A protein surface that mixes nonpolar groups with charged and polar ones sets a binder two tasks at once: covering the former closely, and compensating the latter for the water they lose. Here a 65-residue minibinder faces that problem on GMP synthase (glutamine-hydrolyzing). All structures and binding effects described come from computation rather than experiment.

Target sequence: MDIFLETKRLMLRQFTELDADFLWNLDNDPRVMKYINGGHPTPKEVIQTQTLPRFIGYYSRYPFFGVWAVIEKATGELIGWVHFFPAIDHPFAVALNLVQPDEIALGYRLVYQSWGKGYATEACQILIDKGFSEWGVKRVIAWALVANQGSIRVMEKLGLTLEKQFRFSEHQLPYSSFEERQAVKYSRGR

Starting binder: MKKTVKYDLEEFGIDAYIVLIYNPETDKIYNYYYIDRDGKRLSPDQDYAIQELGLDGYSILKKIR

Backbone model:
Amino acid sequence: MDIFLETKRLMLRQFTELDADFLWNLDNDPRVMKYINGGHPTPKEVIQTQTLPRFIGYYSRYPFFGVWAVIEKATGELIGWVHFFPAIDHPFAVALNLVQPDEIALGYRLVYQSWGKGYATEACQILIDKGFSEWGVKRVIAWALVANQGSIRVMEKLGLTLEKQFRFSEHQLPYSSFEERQAVKYSRGR
Amino acid sequence: MKKTVKYDLEEFGIDAYIVLIYNPETDKIYNYYYIDRDGKRLSPDQDYAIQELGLDGYSILKKIR
Repeated sequence: MDIFLETKRLMLRQFTELDADFLWNLDNDPRVMKYINGGHPTPKEVIQTQTLPRFIGYYSRYPFFGVWAVIEKATGELIGWVHFFPAIDHPFAVALNLVQPDEIALGYRLVYQSWGKGYATEACQILIDKGFSEWGVKRVIAWALVANQGSIRVMEKLGLTLEKQFRFSEHQLPYSSFEERQAVKYSRGR
Repeated sequence: MKKTVKYDLEEFGIDAYIVLIYNPETDKIYNYYYIDRDGKRLSPDQDYAIQELGLDGYSILKKIR
């Protein structure tokens, strides 16, 4: 196993082609996907031919940025991912004028049974720390739906503060009401 | 039961089609993917860019319903 970063309880590694079934099961859990796409499953073929190839493609573009598989040390199990890469690589964020060229976007997705253990904060914290101390990162951002209070608490624990409010478009969240598309951007400078 | 729809994304300023494969009785989506005008699959980065603009299988199914 090629370890990218290690924390007290977690290891981060690159995704490989062998992770497709895990990603499909992760994105097939409506509890996990509630604040992402309204709880709708992602087809396995989309995971295999679009999602996973995109994740793997980051590792040839950037030495330190990408989408990182998260492993729980105590069990050896893959439990989700964290992403940490230039915010301008998120087309919706560029389209909504949410981001600047020097901002690094942070996000995560964990299996439901791993929630409530501080894992998202732990995995995201080492990325922020390395980014600020070693990779030249000056500013980290994240966004979430207002209704996703769990994600907002993680951002706050990481020292990010509210920067602005915005709304996802109907095209971006076609199953949501006008009110349900209300969202926040949080940020933290070095 | 599977139905295949090829939808032109030109109205959104995208020079591509989305191909949607779904069950028209239940609206279950089996797959969707993007192709250029020659029928060739787009790259993963191009796919992601279109999806991030909200032009995925679920949004297109809503539009054709």

Each mutant carries substitutions in the binder and is compared with the template, the best design up to that point. The starting template has no reliably predicted binding mode, so its residues have no assignable contacts.

The first mutant combines p.Arg41Tyr, in a loop, with p.Ala49Leu and p.Glu52Ala in the first helix. In silico, its affinity declines relative to the template. It gives up two charges for more nonpolar surface, but finds no dependable position on the target.

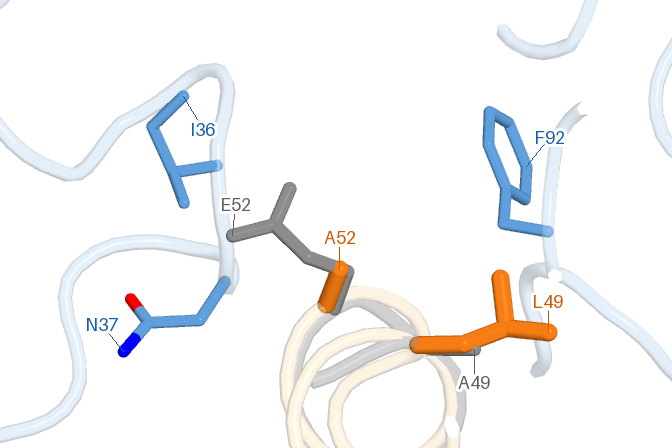
Substitutions p.Glu52Ala and p.Ala49Leu near target Ile36, Asn37 and Phe92, with the template laid onto the mutant's pose, old side chains gray, new ones orange and target residues blue. The close-ups each come from a single predicted structure, whose polar contacts are dashed; the text counts only contacts that most of the models share.

The substitutions p.Tyr30Ile and p.Tyr48Leu replace aromatic rings with branched aliphatic groups in the third strand and first helix. Our model estimates that they diminish binding. The pose remains uncertain, and neither can be blamed separately.

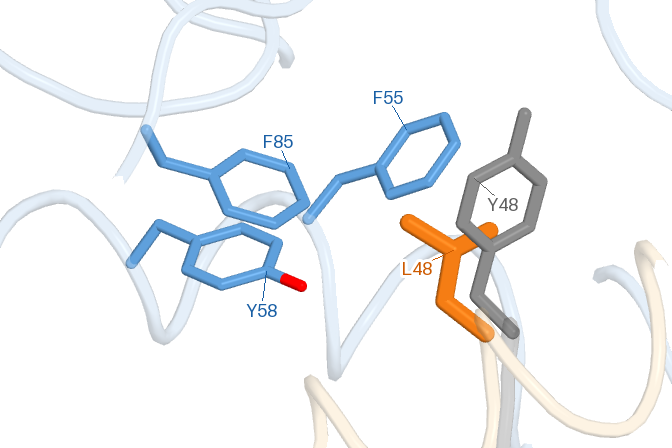
Substitution p.Tyr48Leu with target Phe55, Tyr58 and Phe85, the template laid onto the mutant's pose.

Next, p.Lys6Glu reverses a charge in the first strand, while p.Tyr48Ala and p.Glu52Phe remove one ring from the first helix and add another a turn later. The predicted outcome is a loss of binding. No credible interface emerges to explain it.

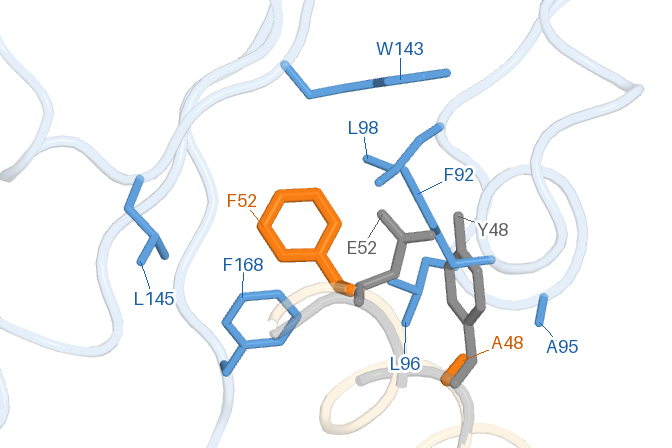
Substitutions p.Glu52Phe and p.Tyr48Ala amid target residues including Phe92, Trp143 and Phe168, the template laid onto the mutant's pose.

Pairing p.Tyr32Phe with p.Glu52Leu removes a hydroxyl from the third strand and a carboxylate from the first helix. Computed affinity falls below the template's. The binder is more hydrophobic, yet its placement is still unresolved.

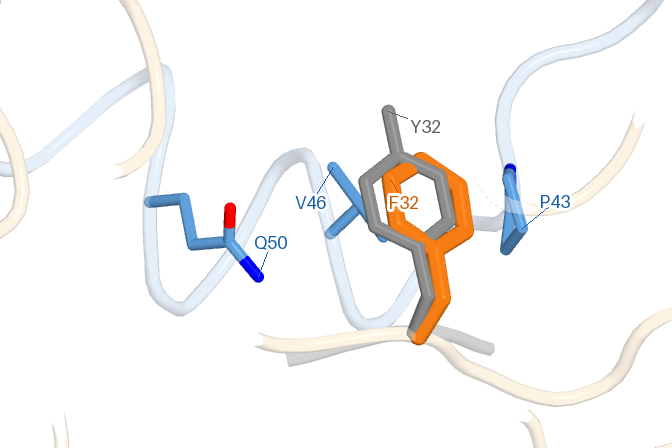
Substitution p.Tyr32Phe with target Pro43, Val46 and Gln50.

Made alone, p.Tyr48Ala cuts the helical tyrosine back to a methyl group. The model estimates weaker binding. There is no trustworthy pose to inspect, but this single change suggests that the ring contributes something.

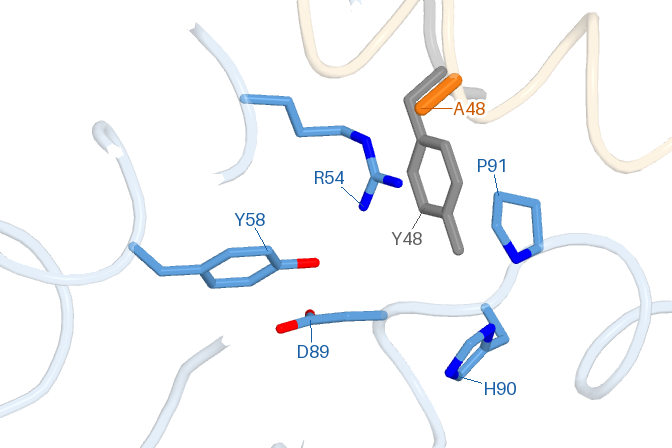
Substitution p.Tyr48Ala with target Arg54, Tyr58, Asp89, His90 and Pro91.

Another mutant joins p.Arg41Tyr in the loop, p.Glu52Trp in the first helix and p.Tyr58Leu in the second. The expected result is a loss of binding. Rings at these two new positions bring no settled pose, and the cause of the decline is unclear.

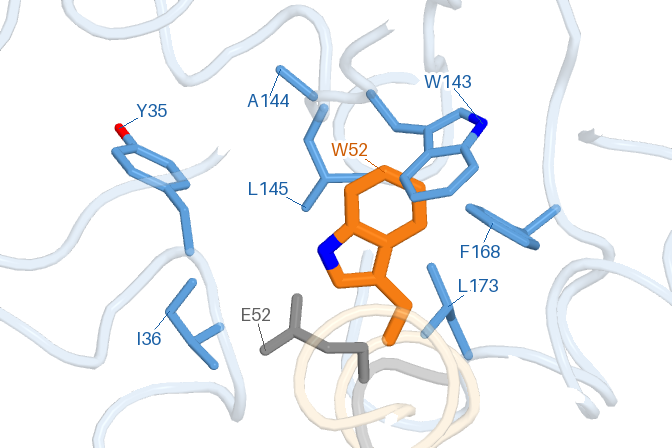
Substitution p.Glu52Trp amid target residues including Tyr35, Trp143 and Phe168, the template laid onto the mutant's pose.

With p.Asn31His in the third strand and p.Gln51Leu in the first helix, two amides give way to an imidazole and a hydrocarbon. In silico, affinity drops. The docking is again too uncertain to supply a reason.

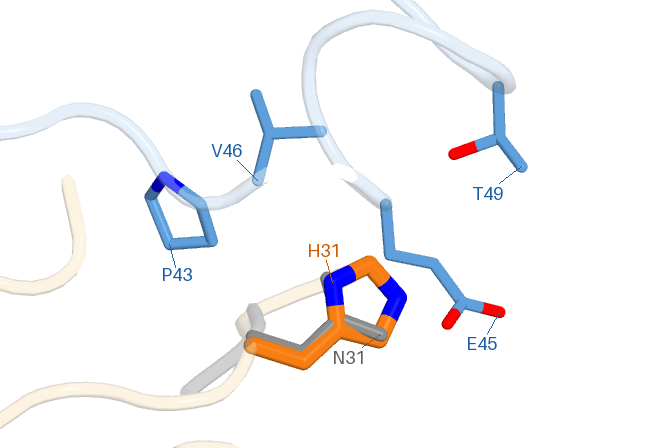
Substitution p.Asn31His with target Pro43, Glu45, Val46 and Thr49.

The single substitution p.Tyr48Ser keeps a hydroxyl in the first helix but discards the ring. Our model estimates that it reduces binding. No reliable contacts appear; by inference, a small polar group cannot stand in for tyrosine's broad face.

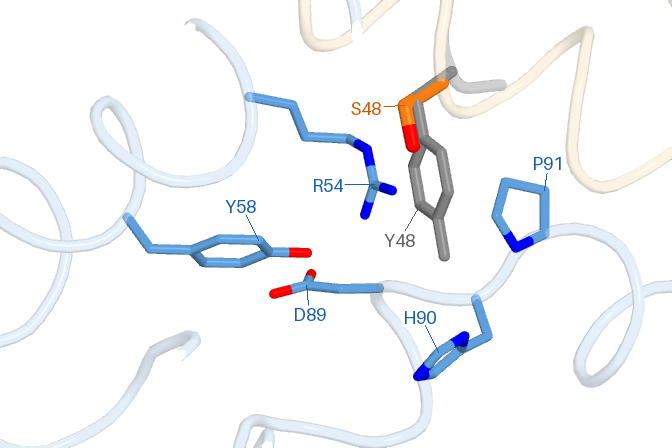
Substitution p.Tyr48Ser with target Arg54, Tyr58, Asp89, His90 and Pro91.

At the same position, p.Tyr48Trp replaces the phenol with a larger indole. The predicted outcome is a gain in binding, and this mutant becomes the template. A well-defined pose appears, with binder Trp48 lying against target Arg54, Phe85, Asp89, His90 and Pro91. Indole is well suited to covering proline, histidine and the long arm of arginine. Its wider face probably bridges these groups better than tyrosine can, consistent with the poor showing of alanine and serine.

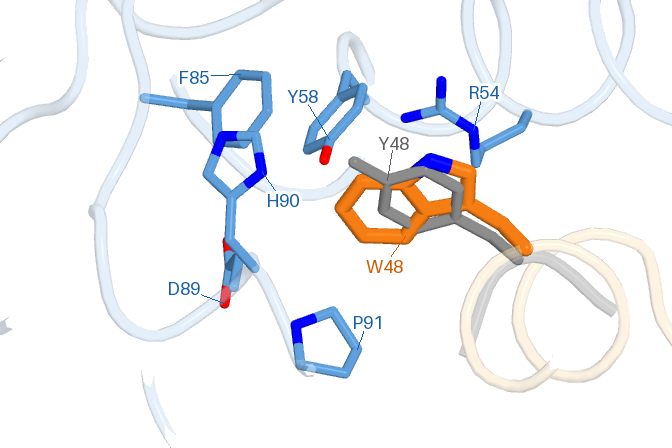
Substitution p.Tyr48Trp with target Arg54, Tyr58, Phe85, Asp89, His90 and Pro91.

In the second helix, p.Tyr58Arg accompanies p.Leu61Tyr. Binder Tyr58 rests on target His40 and Pro41 and hydrogen-bonds to the Pro41 backbone, while Leu61 only grazes target Tyr175. Computed affinity falls steeply, and the defined pose is lost. Arginine may fit the His40 loop poorly, or the added ring may crowd Tyr175; the pair cannot be separated.

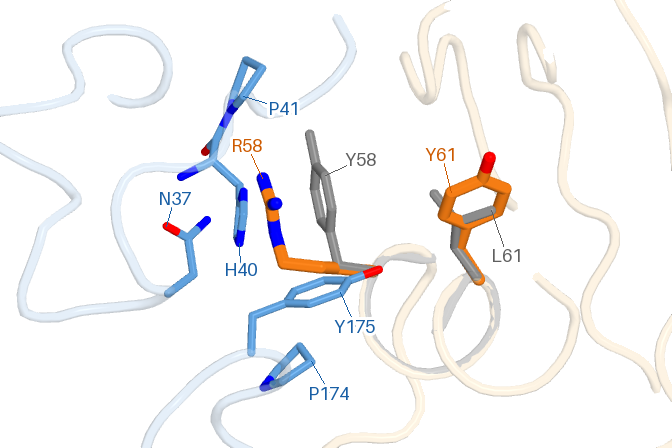
Substitutions p.Tyr58Arg and p.Leu61Tyr with target His40, Pro41, Pro174 and Tyr175, the mutant laid onto the template's pose.

The pair p.Ala49Leu and p.Glu52Leu alters the first helix. Binder Ala49 just brushes target Pro91, whereas Glu52 lies along target His90, Pro91 and Phe92, hydrogen-bonding to His90 and the Phe92 backbone. The model estimates far weaker binding, with no dependable pose. Leucine cannot make those hydrogen bonds, a plausible cost, though extra bulk at position 49 may also interfere.

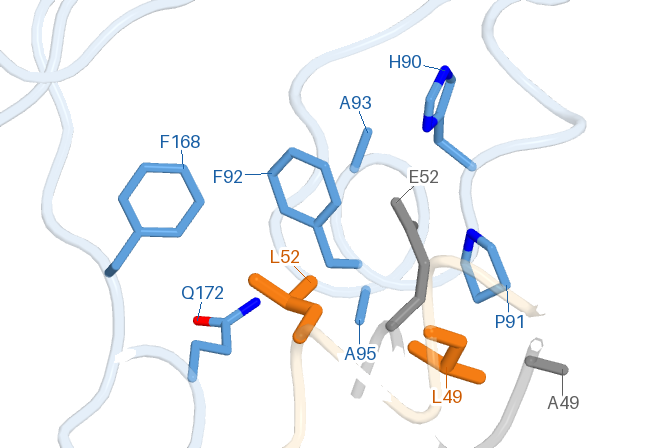
Substitutions p.Glu52Leu and p.Ala49Leu with target residues including His90, Pro91 and Phe92, the mutant laid onto the template's pose.

With p.Trp48Asp, a carboxylate replaces the indole that spans target Arg54, Phe85 and Asp89 to Pro91. The predicted outcome is a large loss of binding, and the pose becomes uncertain. Aspartate might in principle pair with Arg54, but it covers little surface and could repel Asp89. This site appears to reward area over charge pairing.

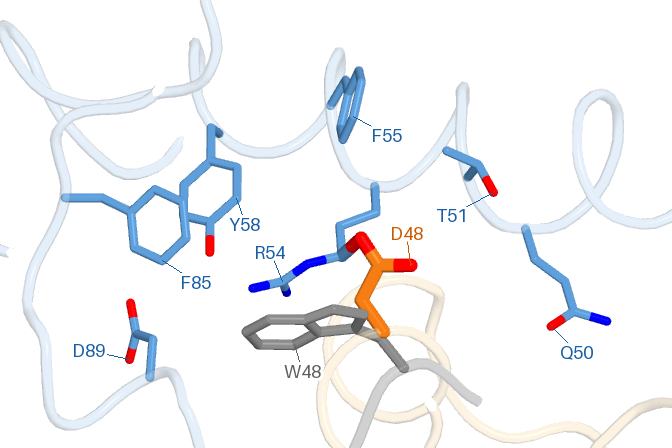
Substitution p.Trp48Asp with target residues including Arg54, Phe85 and Asp89.

Also in the first helix, p.Asp47Glu lengthens a residue touching target Gln50, and p.Glu52Ile removes the acid bonded to target His90 and Phe92. In silico, affinity declines sharply, leaving no reliable pose. Isoleucine lacks a hydrogen-bond acceptor and, being β-branched, is less at home in a helix, although the change at position 47 may share responsibility.

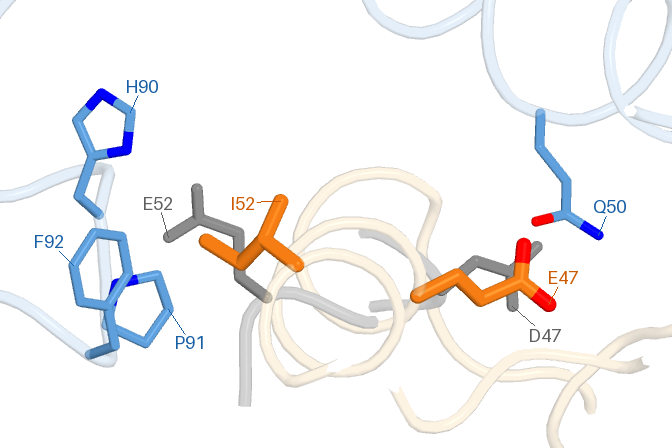
Substitutions p.Glu52Ile and p.Asp47Glu with target Gln50, His90, Pro91 and Phe92.

The next mutant carries p.Phe12Leu in a loop, with p.Asp45Glu and p.Leu53Ala in the first helix. Binder Phe12 meets target His171, Asp45 makes marginal contact with target Arg54 and Arg61, and Leu53 covers target Pro91. Our model estimates that binding is greatly diminished, and the binder's placement is no longer clear. Shrinking two nonpolar contacts at once is a likely reason, but no substitution is isolated.

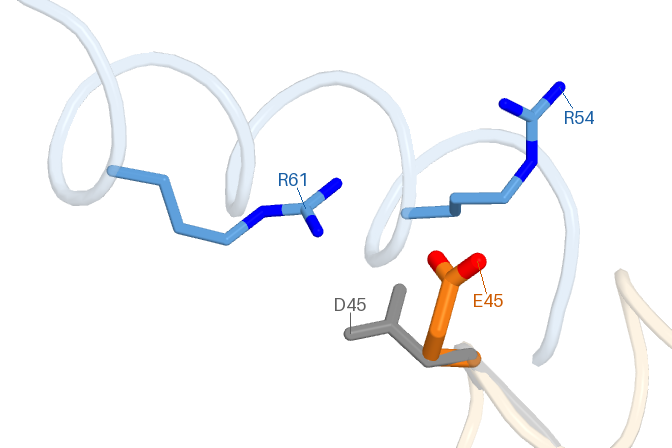
Substitution p.Asp45Glu with target Arg54 and Arg61, the mutant laid onto the template's pose.

The substitution p.Asp27Gly changes a loop residue with no lasting target contact, while p.Glu52Asp shortens the acid that engages target His90, Pro91 and Phe92. The predicted outcome is a gain in binding, and both are carried forward. Binder Asp52 keeps both hydrogen bonds, and its backbone adds one to target Gln172. Binder Leu55 now reaches target His171, while Trp48 leaves target Phe85. The shorter acid may draw the helix into a closer fit, though Gly27, still away from the target, could help by easing its loop.

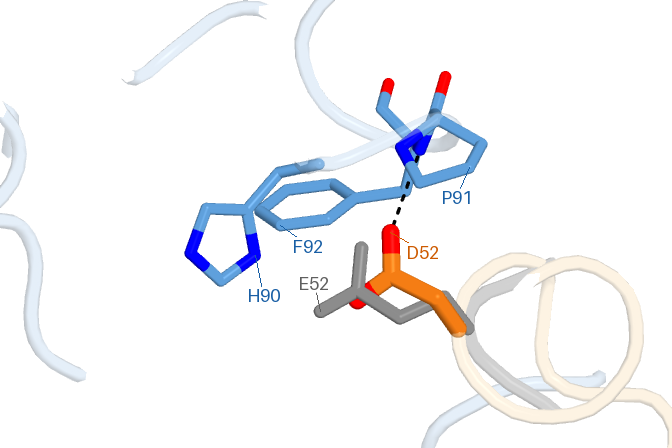
Substitution p.Glu52Asp with target His90, Pro91 and Phe92.

Next come p.Asp47Ser in the first helix and p.Tyr58Asn and p.Lys62Phe in the second. Binder Asp47 touches target Gln50; Tyr58 now contacts target His40, Pro41 and Tyr175; and Lys62 lies on target Pro174 and Tyr175, hydrogen-bonding to the Pro174 backbone. Computed affinity improves, and all three enter the template.

Ser47 stays on Gln50. Asn58 retains the His40 contact and the bond to the Pro41 backbone, so a ring appears dispensable there. Phe62 covers Pro174 and Tyr175 without a hydrogen bond. Elsewhere, binder Ile29, Pro44 and Leu53 gain contacts with target Pro43, Gln50 and Phe92, respectively, while binder Arg41 loses a hydrogen bond to target Thr49. The benefit may come from this broader reseating rather than any one side chain.

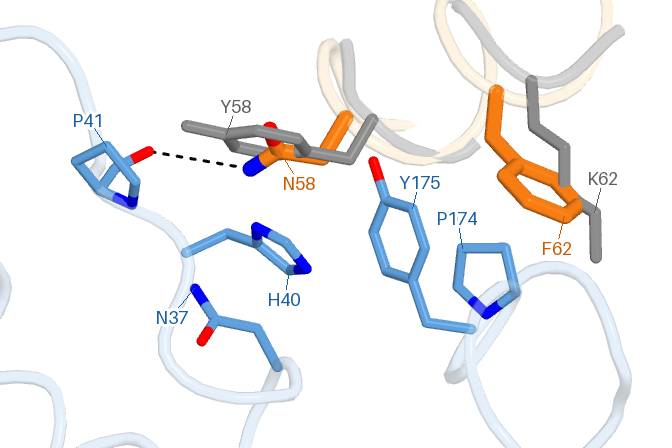
Substitutions p.Tyr58Asn and p.Lys62Phe with target Asn37, His40, Pro41, Pro174 and Tyr175.

In another mutant, p.Lys28His alters a loop residue that has no steady partner on the target, and p.Phe62His changes the ring resting on target Pro174 and Tyr175. The model estimates stronger binding, and both are kept. Binder His62 preserves the packing and restores the hydrogen bond to the Pro174 backbone, while binder Tyr32 gains contact with target Pro43. Imidazole plausibly unites phenylalanine's flat face with lysine's ability to donate a hydrogen bond, though an indirect contribution from His28 cannot be excluded.

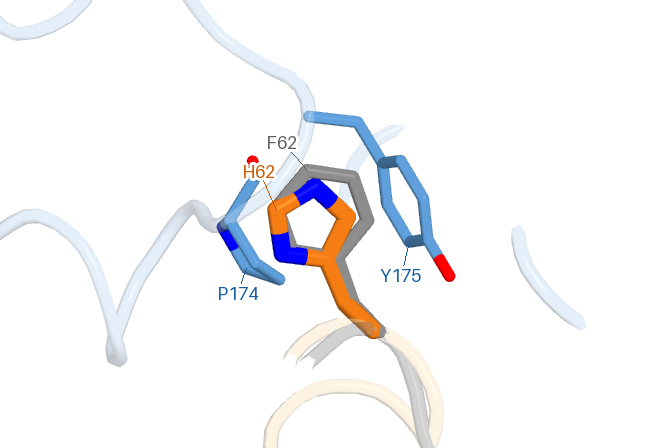
Substitution p.Phe62His with target Pro174 and Tyr175.

This last mutant is the best design overall, with a confidently modelled interface and far better predicted binding than the start. It carries p.Asp27Gly, p.Lys28His, p.Asp47Ser, p.Tyr48Trp, p.Glu52Asp, p.Tyr58Asn and p.Lys62His.

Final binder: MKKTVKYDLEEFGIDAYIVLIYNPETGHIYNYYYIDRDGKRLSPDQSWAIQDLGLDGNSILHKIR

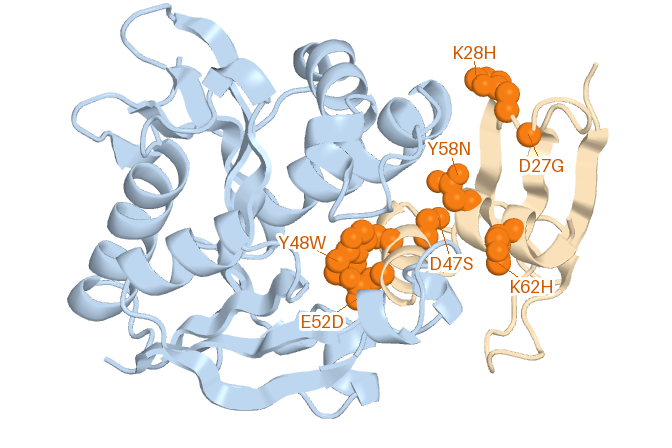
The whole final complex, with the target pale blue, the binder pale orange and side chains that differ from the start as orange spheres.

For this target, the predictions most clearly favor a large aromatic face at binder position 48, where tryptophan spans target Arg54 and Asp89 to Pro91. With less direct evidence, they favor a short acid at 52 for target His90 and the Phe92 backbone, and a hydrogen-bond-donating ring at 62 for target Pro174 and Tyr175. Small polar residues are accommodated at 47 and 58, beside target Gln50 and His40.

Around these positions, the modelled interface uses nonpolar side chains: binder Leu53 on target Pro91 and Phe92, Phe12 and Leu55 on target His171, and Ile29 and Tyr32 on target Pro43. Binder Gln51 and Ser59 add hydrogen bonds to target Gln50 and the His171 backbone. The predictions disfavor small or acidic residues at 48. They also argue, though only through combined substitutions, against shrinking Phe12 and Leu53 together, pairing Arg58 with Tyr61, or replacing the acid at 52 with a nonpolar side chain.